# Tuning a nanobody against an alkylphosphonate uptake protein

The target, a bacterial alkylphosphonate uptake protein: MIVKDSNGTALADGDSVLVIKDLKVKGTSVTLKRGTLCKNIRLTDDEELIECNVEKVKGLVLRTEFLKKA

The starting binder, a nanobody: QVQLQESGGGLVQAGGSLRLSCAASGGTLSTYAMGWFRQAPGKEREFVAASLRKGSTTYYADSVRGRFTISRDNAKNTVYLEMNSLKPEDTAVYYCAAADPYNVNLFIPNAYDFWGQGTQVTVSS

In silico complex, binder last:
């Protein structure tokens, strides 16, 4: 299984990604703005999902179609 | 709409074990992240464990890591919480919950859209 960003670029644990559109984090008041850098991602068992911590939000699960490798 | 039903709670001595089950109907668990939360009297509902929809990516609260195991059987449309080495501090109502896994913090109750009614776990000293 290969996890890919929105451009088809392979992702790996420890990569950084940029958010390509504003994303409301469900259950919080946080919106990740387009261009937000998410460092040190962790791949999941799901090719559509990665996990990262962004500033004060831990355990954030993001859809890879809204991300690009930095 | 998915409906969730917990079972397996009860009274157990400290050091004992219980296995909670959460059966889903009206939808398939394979599309959801699943979480277990617990609530002791007078406290807010707190995160215990979560499983992404394929089942091998899991998360645990520090207070239960190494003692509790979340698992799922998508063919049986059921998620489980195996609880070992139980302590009186684990006494709570345990809730199963489901969330769409996109752009979500799995550690907070507000991320979850569907909830079971809860099952009481009481750990005596």
């Amino acid at each position: 299984m290969i996890v890919k960003d929105s451009n088809g670029t392979a992702l790996a644990d420890g990569d950084s990604v940029l958010v390509i559109k504003d994303l409301k984090v469900k259950g919080t008041s946080v919106t990740l703005k387009r261009g937000t850098l998410c460092k040190n991602i962790r791949l999941t068992d799901d090719e559509e999902l990665i996990e990262c911590n962004v500033e004060k939000v831990k355990g954030l699960v993001l859809r890879t179609e809204f991300l690009k490798k930095a | 709409q998915v409906q969730l039903q917990e079972s397996g709670g009860g009274l157990v001595q400290a050091g004992g074990s219980l296995r909670l089950s959460c059966a889903a109907s009206g939808g398939t668990l394979s599309t959801y992240a699943m979480g277990w939360f617990r609530q002791a009297p007078g406290k807010e509902r707190e995160f215990v464990a979560a499983s992404l929809r394929k089942g091998s990516t899991t998360y645990y609260a520090d207070s239960v890591r190494g003692r509790f195991t979340i698992s799922r059987d998508n063919a049986k449309n059921t998620v489980y919480l195996e609880m070992n080495s139980l302590k009186p501090e684990d006494t709570a109502v345990y809730y199963c919950a489901a969330a769409d896994p996109y752009n979500v913090n799995l550690f907070i109750p507000n991320a979850y859209d569907f909830w079971g009614q809860g099952t009481q776990v009481t750990v005596s000293s």

The site combines an acidic target loop (Asp45, Asp46, Glu48), a loop carrying Lys26, and strands bearing Leu49, Glu51, Val61 and Arg63. The nanobody approaches with its CDR2 and CDR3 loops. Numbering runs sequentially along each chain, without an antibody scheme.

All structures and binding effects here are computed, not measured, and could be mistaken. Each design mutates the current lead, initially the starting nanobody.

## The CDR2 and CDR3 contacts

Where does the design with p.Lys54Gly, p.Ser56Gly and p.Tyr102Ile stand against the current lead?

Prediction: Behind it. In CDR2, the glycines give up most side-chain contact with target Asp45 and Asp46. In CDR3, Ile102 still touches target Arg63 but loses tyrosine's hydrogen bond to Glu48 and its contact with Leu49. These losses may add up, though no single mutation can be blamed.

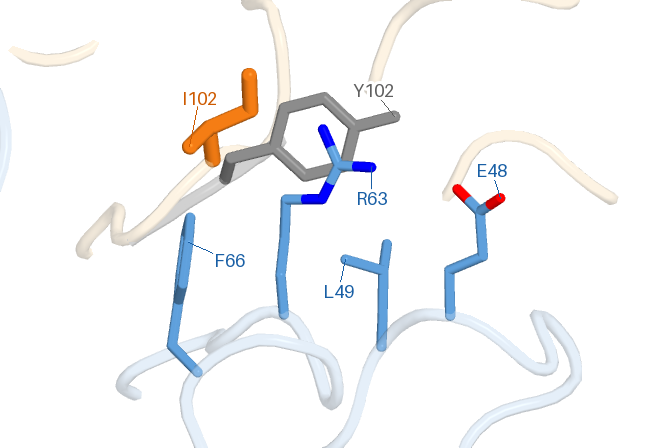
Binder p.Tyr102Ile near target Glu48, Leu49 and Arg63, with the old side chain gray, the new one orange and target residues blue. Only one of the repeated predictions is pictured each time, with dashes for its possible hydrogen bonds; the discussion ignores those that don't recur across predictions.

What happens to binding with p.Lys54Gly, p.Tyr59Asp and p.Phe107Trp?

Prediction: It weakens. Binder Tyr59 rests against target Glu51, so aspartate there brings two negative charges together. In CDR3, Trp107 fails to keep phenylalanine's contact with target Lys58 and Gly59, while Gly54 again offers little. Repulsion and lost packing plausibly outweigh a new backbone hydrogen bond from binder Thr58 to target Arg42.

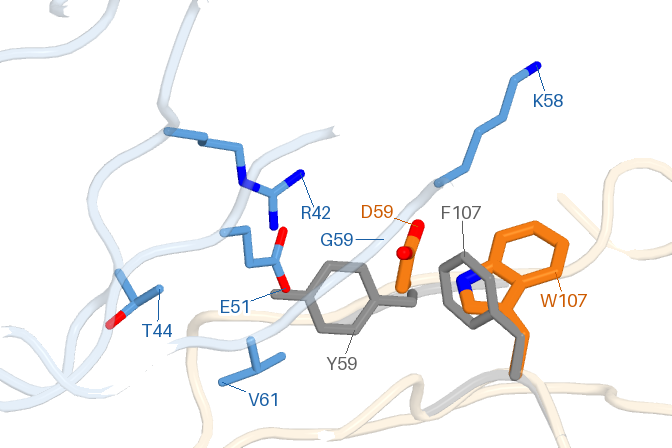
Binder p.Tyr59Asp and p.Phe107Trp with target Glu51, Lys58 and Gly59.

Would the nanobody bind better or worse after p.Tyr59Met and p.Ala99Val?

Prediction: Better. Flexible, uncharged Met59 keeps the contact with target Glu51, and Val99 in CDR3 reaches target Lys26, which alanine did not steadily touch. Binder Asn103 and Leu106 gain hydrogen bonds to the target backbone, although Tyr102 lets go of target Glu48 and Leu49. A better-seated CDR3 may be the reason. Both mutations enter the current lead.

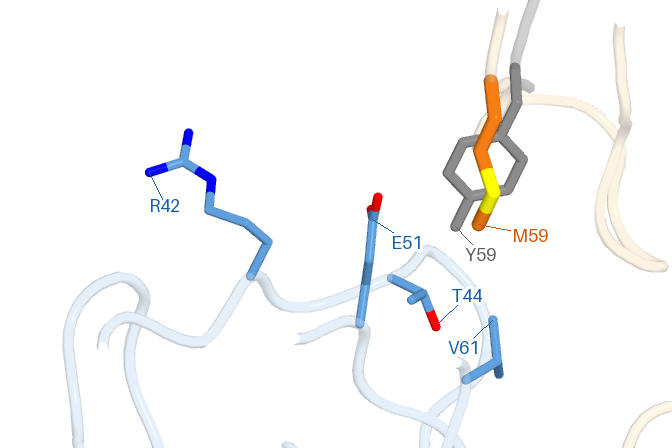
Binder p.Tyr59Met with target Arg42, Thr44, Glu51 and Val61.

Do p.Ser56Gly and p.Asn105Ser cost us any binding?

Prediction: No, binding gains. Gly56 retains the backbone hydrogen bond to target Asp45. In CDR3, Ser105 still bonds to the backbone of target Lys58, but drops asparagine's contacts with Lys26 and Gly59. Elsewhere contacts come and go, with binder Leu52 regaining target Val61, and they do not clearly explain the result. Both mutations are carried forward.

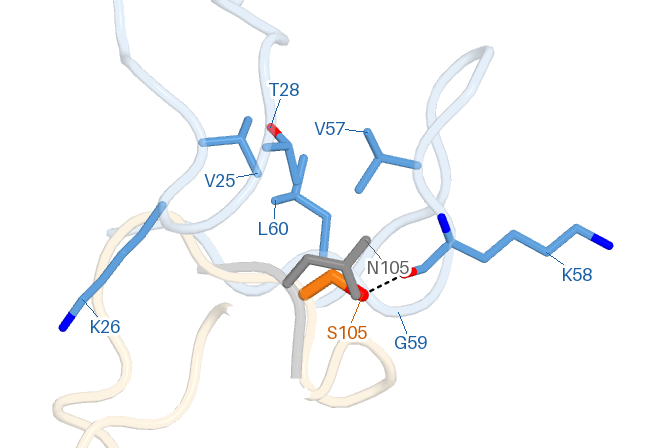
Binder p.Asn105Ser with target Lys26, Lys58 and Gly59.

## Around target Thr44 and the acidic loop

Do p.Leu52Val, p.Arg53Leu and p.Leu106Lys tend to improve or spoil binding?

Prediction: They spoil it badly. In CDR2, Leu53 cannot make arginine's salt bridges to target Asp46 and Glu48, and the shorter Val52 trades target Val61 for Glu51. Lys106 gains a salt bridge to target Glu51, but puts a charge against hydrophobic Val61. Losing the arginine is a likely cause, though it is not isolated.

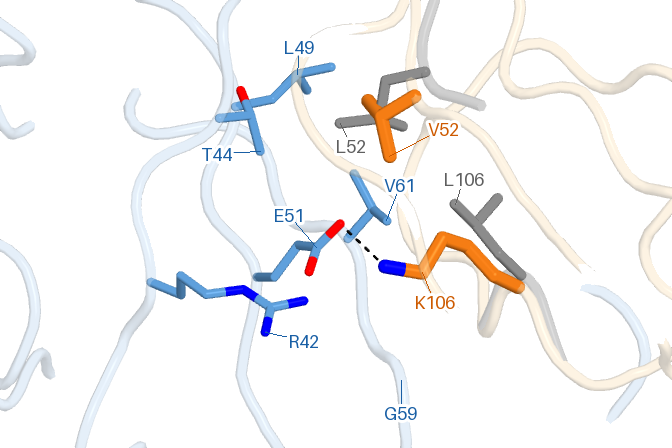
Binder p.Leu106Lys and p.Leu52Val with target Thr44, Glu51 and Val61.

How does the design with p.Gly55Leu and p.Thr57Ile compare with the current lead?

Prediction: Far behind. Binder Thr57 touches target Thr44 and hydrogen-bonds to both the side chain and backbone of Asp45. Isoleucine keeps the Thr44 contact but, lacking a hydroxyl, loses those bonds. Leu55 adds a backbone bond to target Asp45, yet may strain a turn that suits glycine.

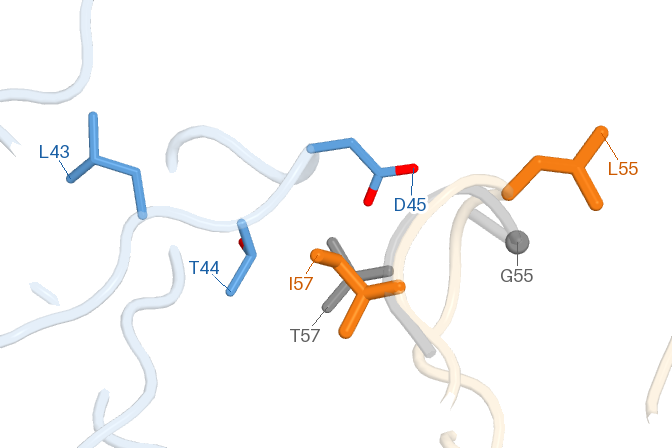
Binder p.Thr57Ile and p.Gly55Leu beside target Leu43, Thr44 and Asp45.

## CDR3 along the target's strands

What happens to binding if we go with p.Pro101Leu, p.Tyr102Val and p.Phe107Tyr?

Prediction: It improves. Leu101 keeps proline's contact with target Leu49 and adds a backbone hydrogen bond to Arg63, perhaps because the loop is freed from proline's ring. Val102 only grazes the target, giving up tyrosine's packing on Leu49 and Arg63, while Tyr107 lies against target Lys58 and Gly59 as phenylalanine did. Binder Asn103 swaps a bond with target Val61 for one to Lys24. All three mutations join the current lead and share the credit.

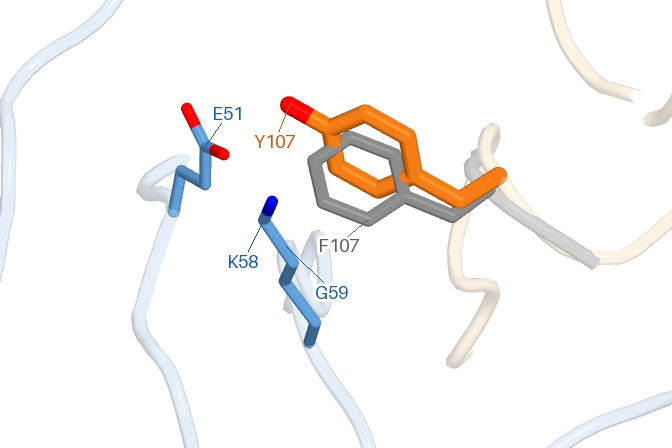
Binder p.Phe107Tyr with target Glu51, Lys58 and Gly59.

Is binding better or worse after p.Leu101Pro, p.Asn103Asp and p.Tyr107Phe?

Prediction: Worse. Pro101 loses the backbone bond to target Arg63. Asp103 forms a salt bridge with that arginine, but gives up asparagine's bond to target Lys24 and contact with Leu62. Phe107 keeps tyrosine's partners. The salt bridge may not repay the cost of placing a charge among hydrophobic residues.

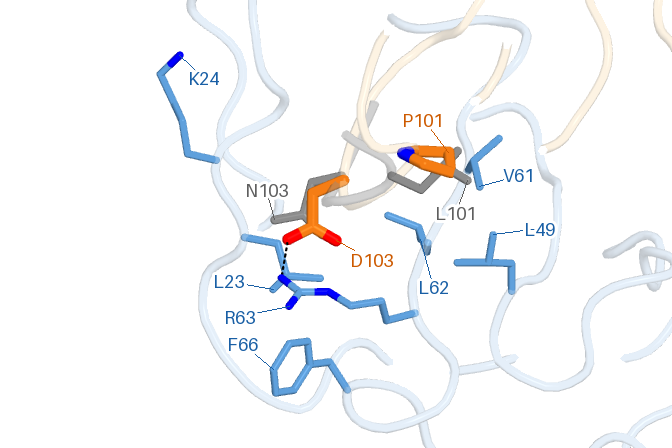
Binder p.Asn103Asp and p.Leu101Pro with target Leu23, Lys24, Leu49, Leu62 and Arg63.

Do p.Lys54Ser and p.Leu101Pro cost anything in binding?

Prediction: Yes, some binding is lost. Ser54 exchanges contact with target Asp46 for a hydrogen bond to Asp45. Pro101 again lacks the bond to target Arg63, and binder Asn103, although unmutated, slips from target Lys24 and Leu62. The repeated pattern suggests that proline holds CDR3 in a less favorable shape.

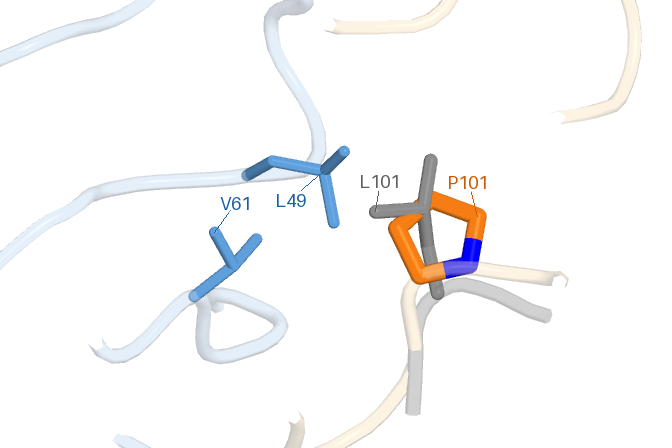
Binder p.Leu101Pro with target Leu49 and Val61.

## The charged residues around the site

Do p.Arg53Glu and p.Ser105Lys tend to help or harm binding?

Prediction: They harm it severely. The model cannot place this nanobody reliably, so its new contacts are unknown. Glu53 would presumably repel target Asp46 and Glu48, arginine's former partners. Lys105 would put a long, positive side chain where serine bonds to the backbone of target Lys58.

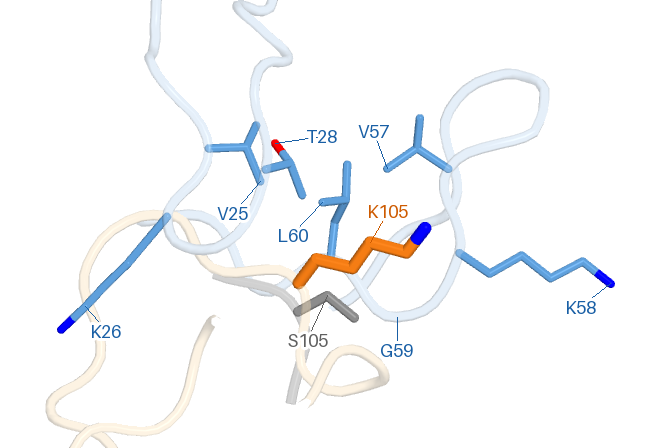
Binder p.Ser105Lys with target Lys26, Val57, Lys58 and Gly59.

Where do p.Leu101Glu and p.Ala111Glu leave us relative to the current lead?

Prediction: A long way behind. Glu101 still touches target Leu49, but loses the bond to Arg63 and sits near negative Asp46. Later in CDR3, Glu111 presses against target Lys26, which alanine only brushed, without forming a salt bridge. An acid at position 101 probably suits neither its hydrophobic neighbor nor its acidic one.

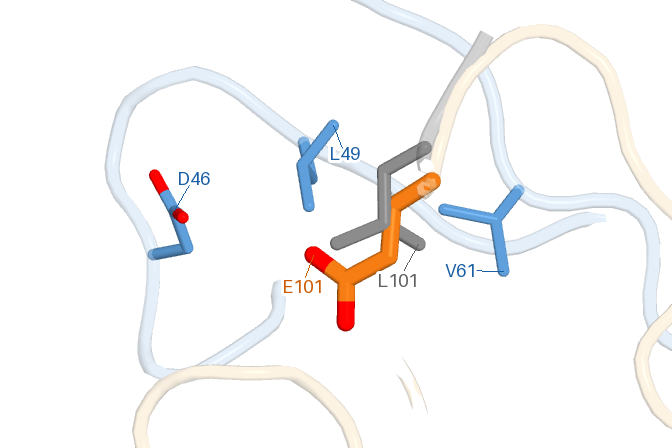
Binder p.Leu101Glu with target Asp46, Leu49 and Val61.

What do p.Gly56Asp, p.Val104His and p.Asp113Asn do to binding?

Prediction: It gets much weaker. Asp56 keeps its backbone bond to target Asp45 but brings a like charge alongside it. In CDR3, Asn113 reduces the salt bridge with target Lys26 to a hydrogen bond, while His104 preserves valine's backbone pairing with target Val61. The two charge changes are the likelier causes.

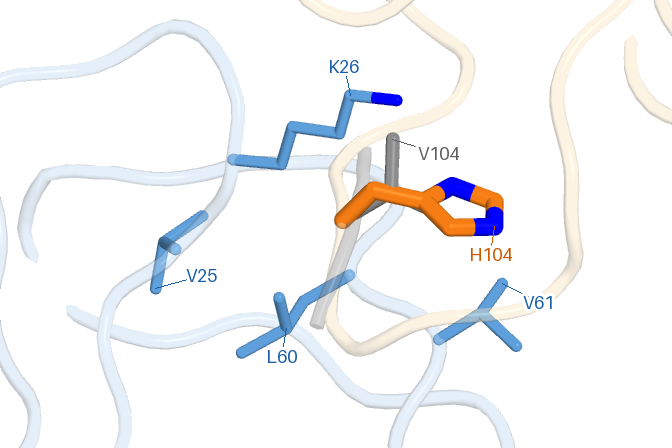
Binder p.Val104His with target Val25, Lys26, Leu60 and Val61.

Would the nanobody bind better or worse with p.Thr57Asp, p.Asn103Ile and p.Leu106Glu?

Prediction: Far worse. Asp57 loses part of threonine's hydrogen bonding and faces the like charge of target Asp45. Glu106 gains contact with target Gly59 and Val61 but approaches negative Glu51. Ile103 nestles among target Leu23, Val25, Leu62 and Phe66 while losing the bond to Lys24. Repulsion probably swamps any benefit from that packing.

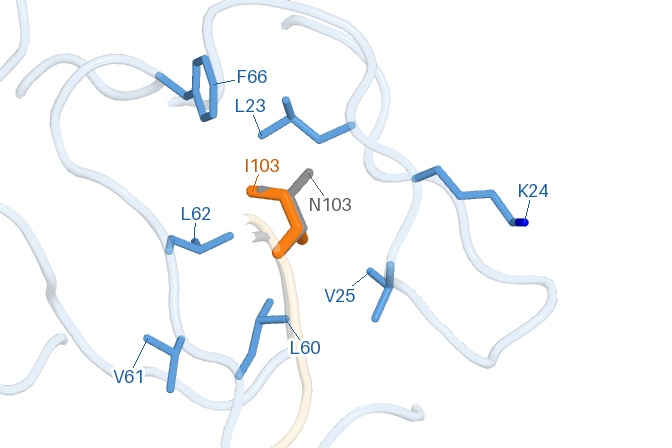
Binder p.Asn103Ile among target Leu23, Lys24, Val25, Leu62 and Phe66.

## The flanks of the interface

Is there a binding cost to p.Lys54Gly, p.Met59Tyr and p.Val102Ile?

Prediction: No, binding roughly holds. Gly54 drops the contact with target Asp46, Tyr59 leans on target Glu51 more than methionine now does, and Ile102, like valine, hardly reaches the target. These positions appear tolerant, unless small effects cancel. The current lead is unchanged.

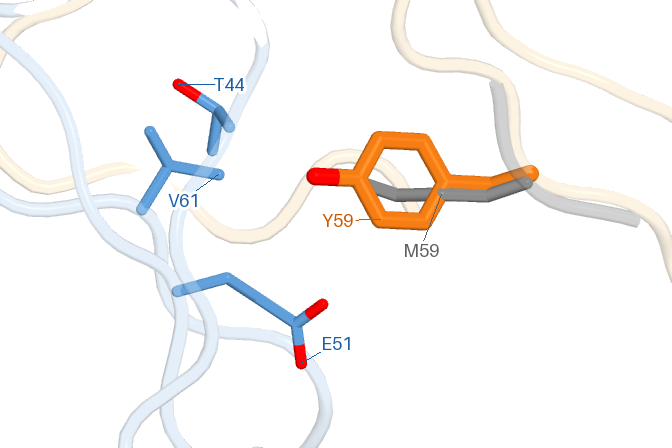
Binder p.Met59Tyr with target Thr44, Glu51 and Val61.

Do p.Leu52Phe and p.Tyr107Trp tend to improve or spoil binding?

Prediction: They tend to spoil it. Phe52 adds target Leu49 to leucine's contacts with Thr44 and Val61, while Trp107 keeps target Lys58 but loses Gly59. Binder Val99 and Asn103 also lose contacts with target Lys26 and Lys24, respectively. The larger rings may nudge the loops out of place.

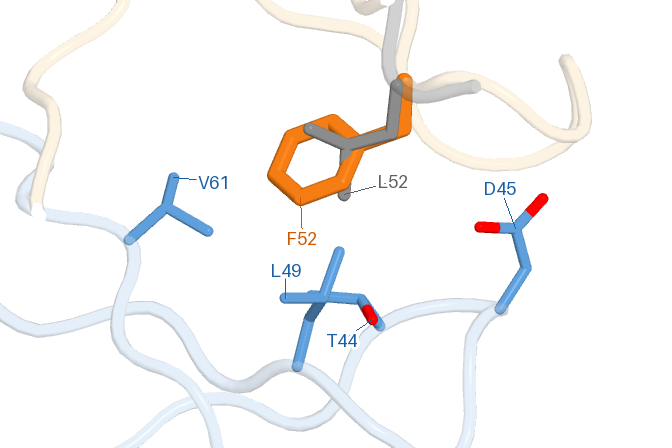
Binder p.Leu52Phe with target Thr44, Asp45, Leu49 and Val61.

How does the design with p.Leu29Ile and p.Lys54Gly stand against the current lead?

Prediction: About level. Position 29, in CDR1, makes no lasting target contact with either side chain. Gly54 again gives up target Asp46 and only skims Asp45, suggesting that the lysine contributes little. Neither mutation is kept.

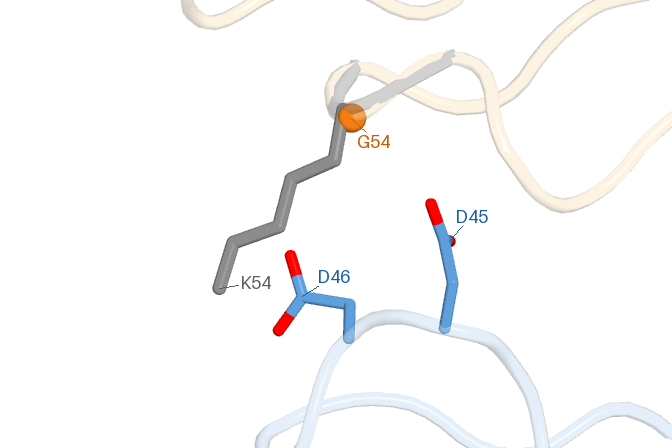
Binder p.Lys54Gly beside target Asp45 and Asp46.

## What this target wants from a binder

The best design overall: QVQLQESGGGLVQAGGSLRLSCAASGGTLSTYAMGWFRQAPGKEREFVAASLRKGGTTMYADSVRGRFTISRDNAKNTVYLEMNSLKPEDTAVYYCAAVDLVNVSLYIPNAYDFWGQGTQVTVSS

It carries p.Ser56Gly, p.Tyr59Met, p.Ala99Val, p.Pro101Leu, p.Tyr102Val, p.Asn105Ser and p.Phe107Tyr. It is predicted to bind far better than the starting nanobody, with a confidently modelled interface.

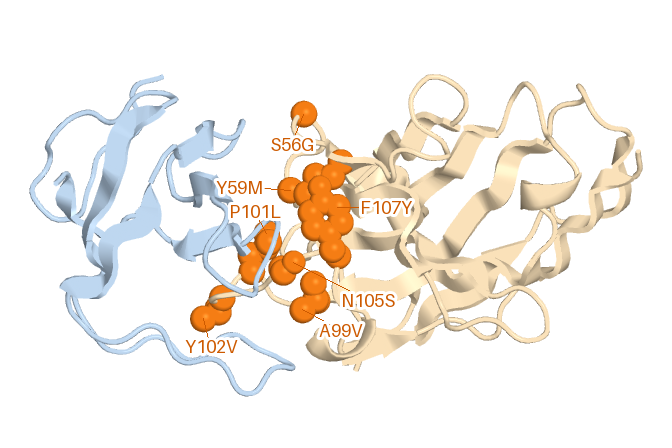
The final complex, with the target pale blue, the binder pale orange and side chains that differ from the start as orange spheres.

Because mutations came in groups, individual preferences are inferences. In CDR2, the predictions favor positive Arg53 against target Asp46 and Glu48, the hydroxyl of Thr57 at target Asp45, and medium-sized, hydrophobic Leu52 on target Thr44 and Val61, with glycines at binder positions 55 and 56.

In CDR3, they favor Leu101 on target Leu49, neutral Asn103 bonding to the backbone of target Lys24 and Lys26, and Val104 pairing with the backbone of target Val61. Small, polar Ser105 and a single aromatic ring at 107 suit target Lys58 and Gly59, while binder Val99 and negative Asp113 flank target Lys26. Binder positions 54 and 102 look more forgiving, as does 59 if it stays uncharged.

The predictions disfavor acids at binder positions 53, 56, 57, 59 and 101, all near target acids, along with either charge at 106, proline at 101 and tryptophan at 107.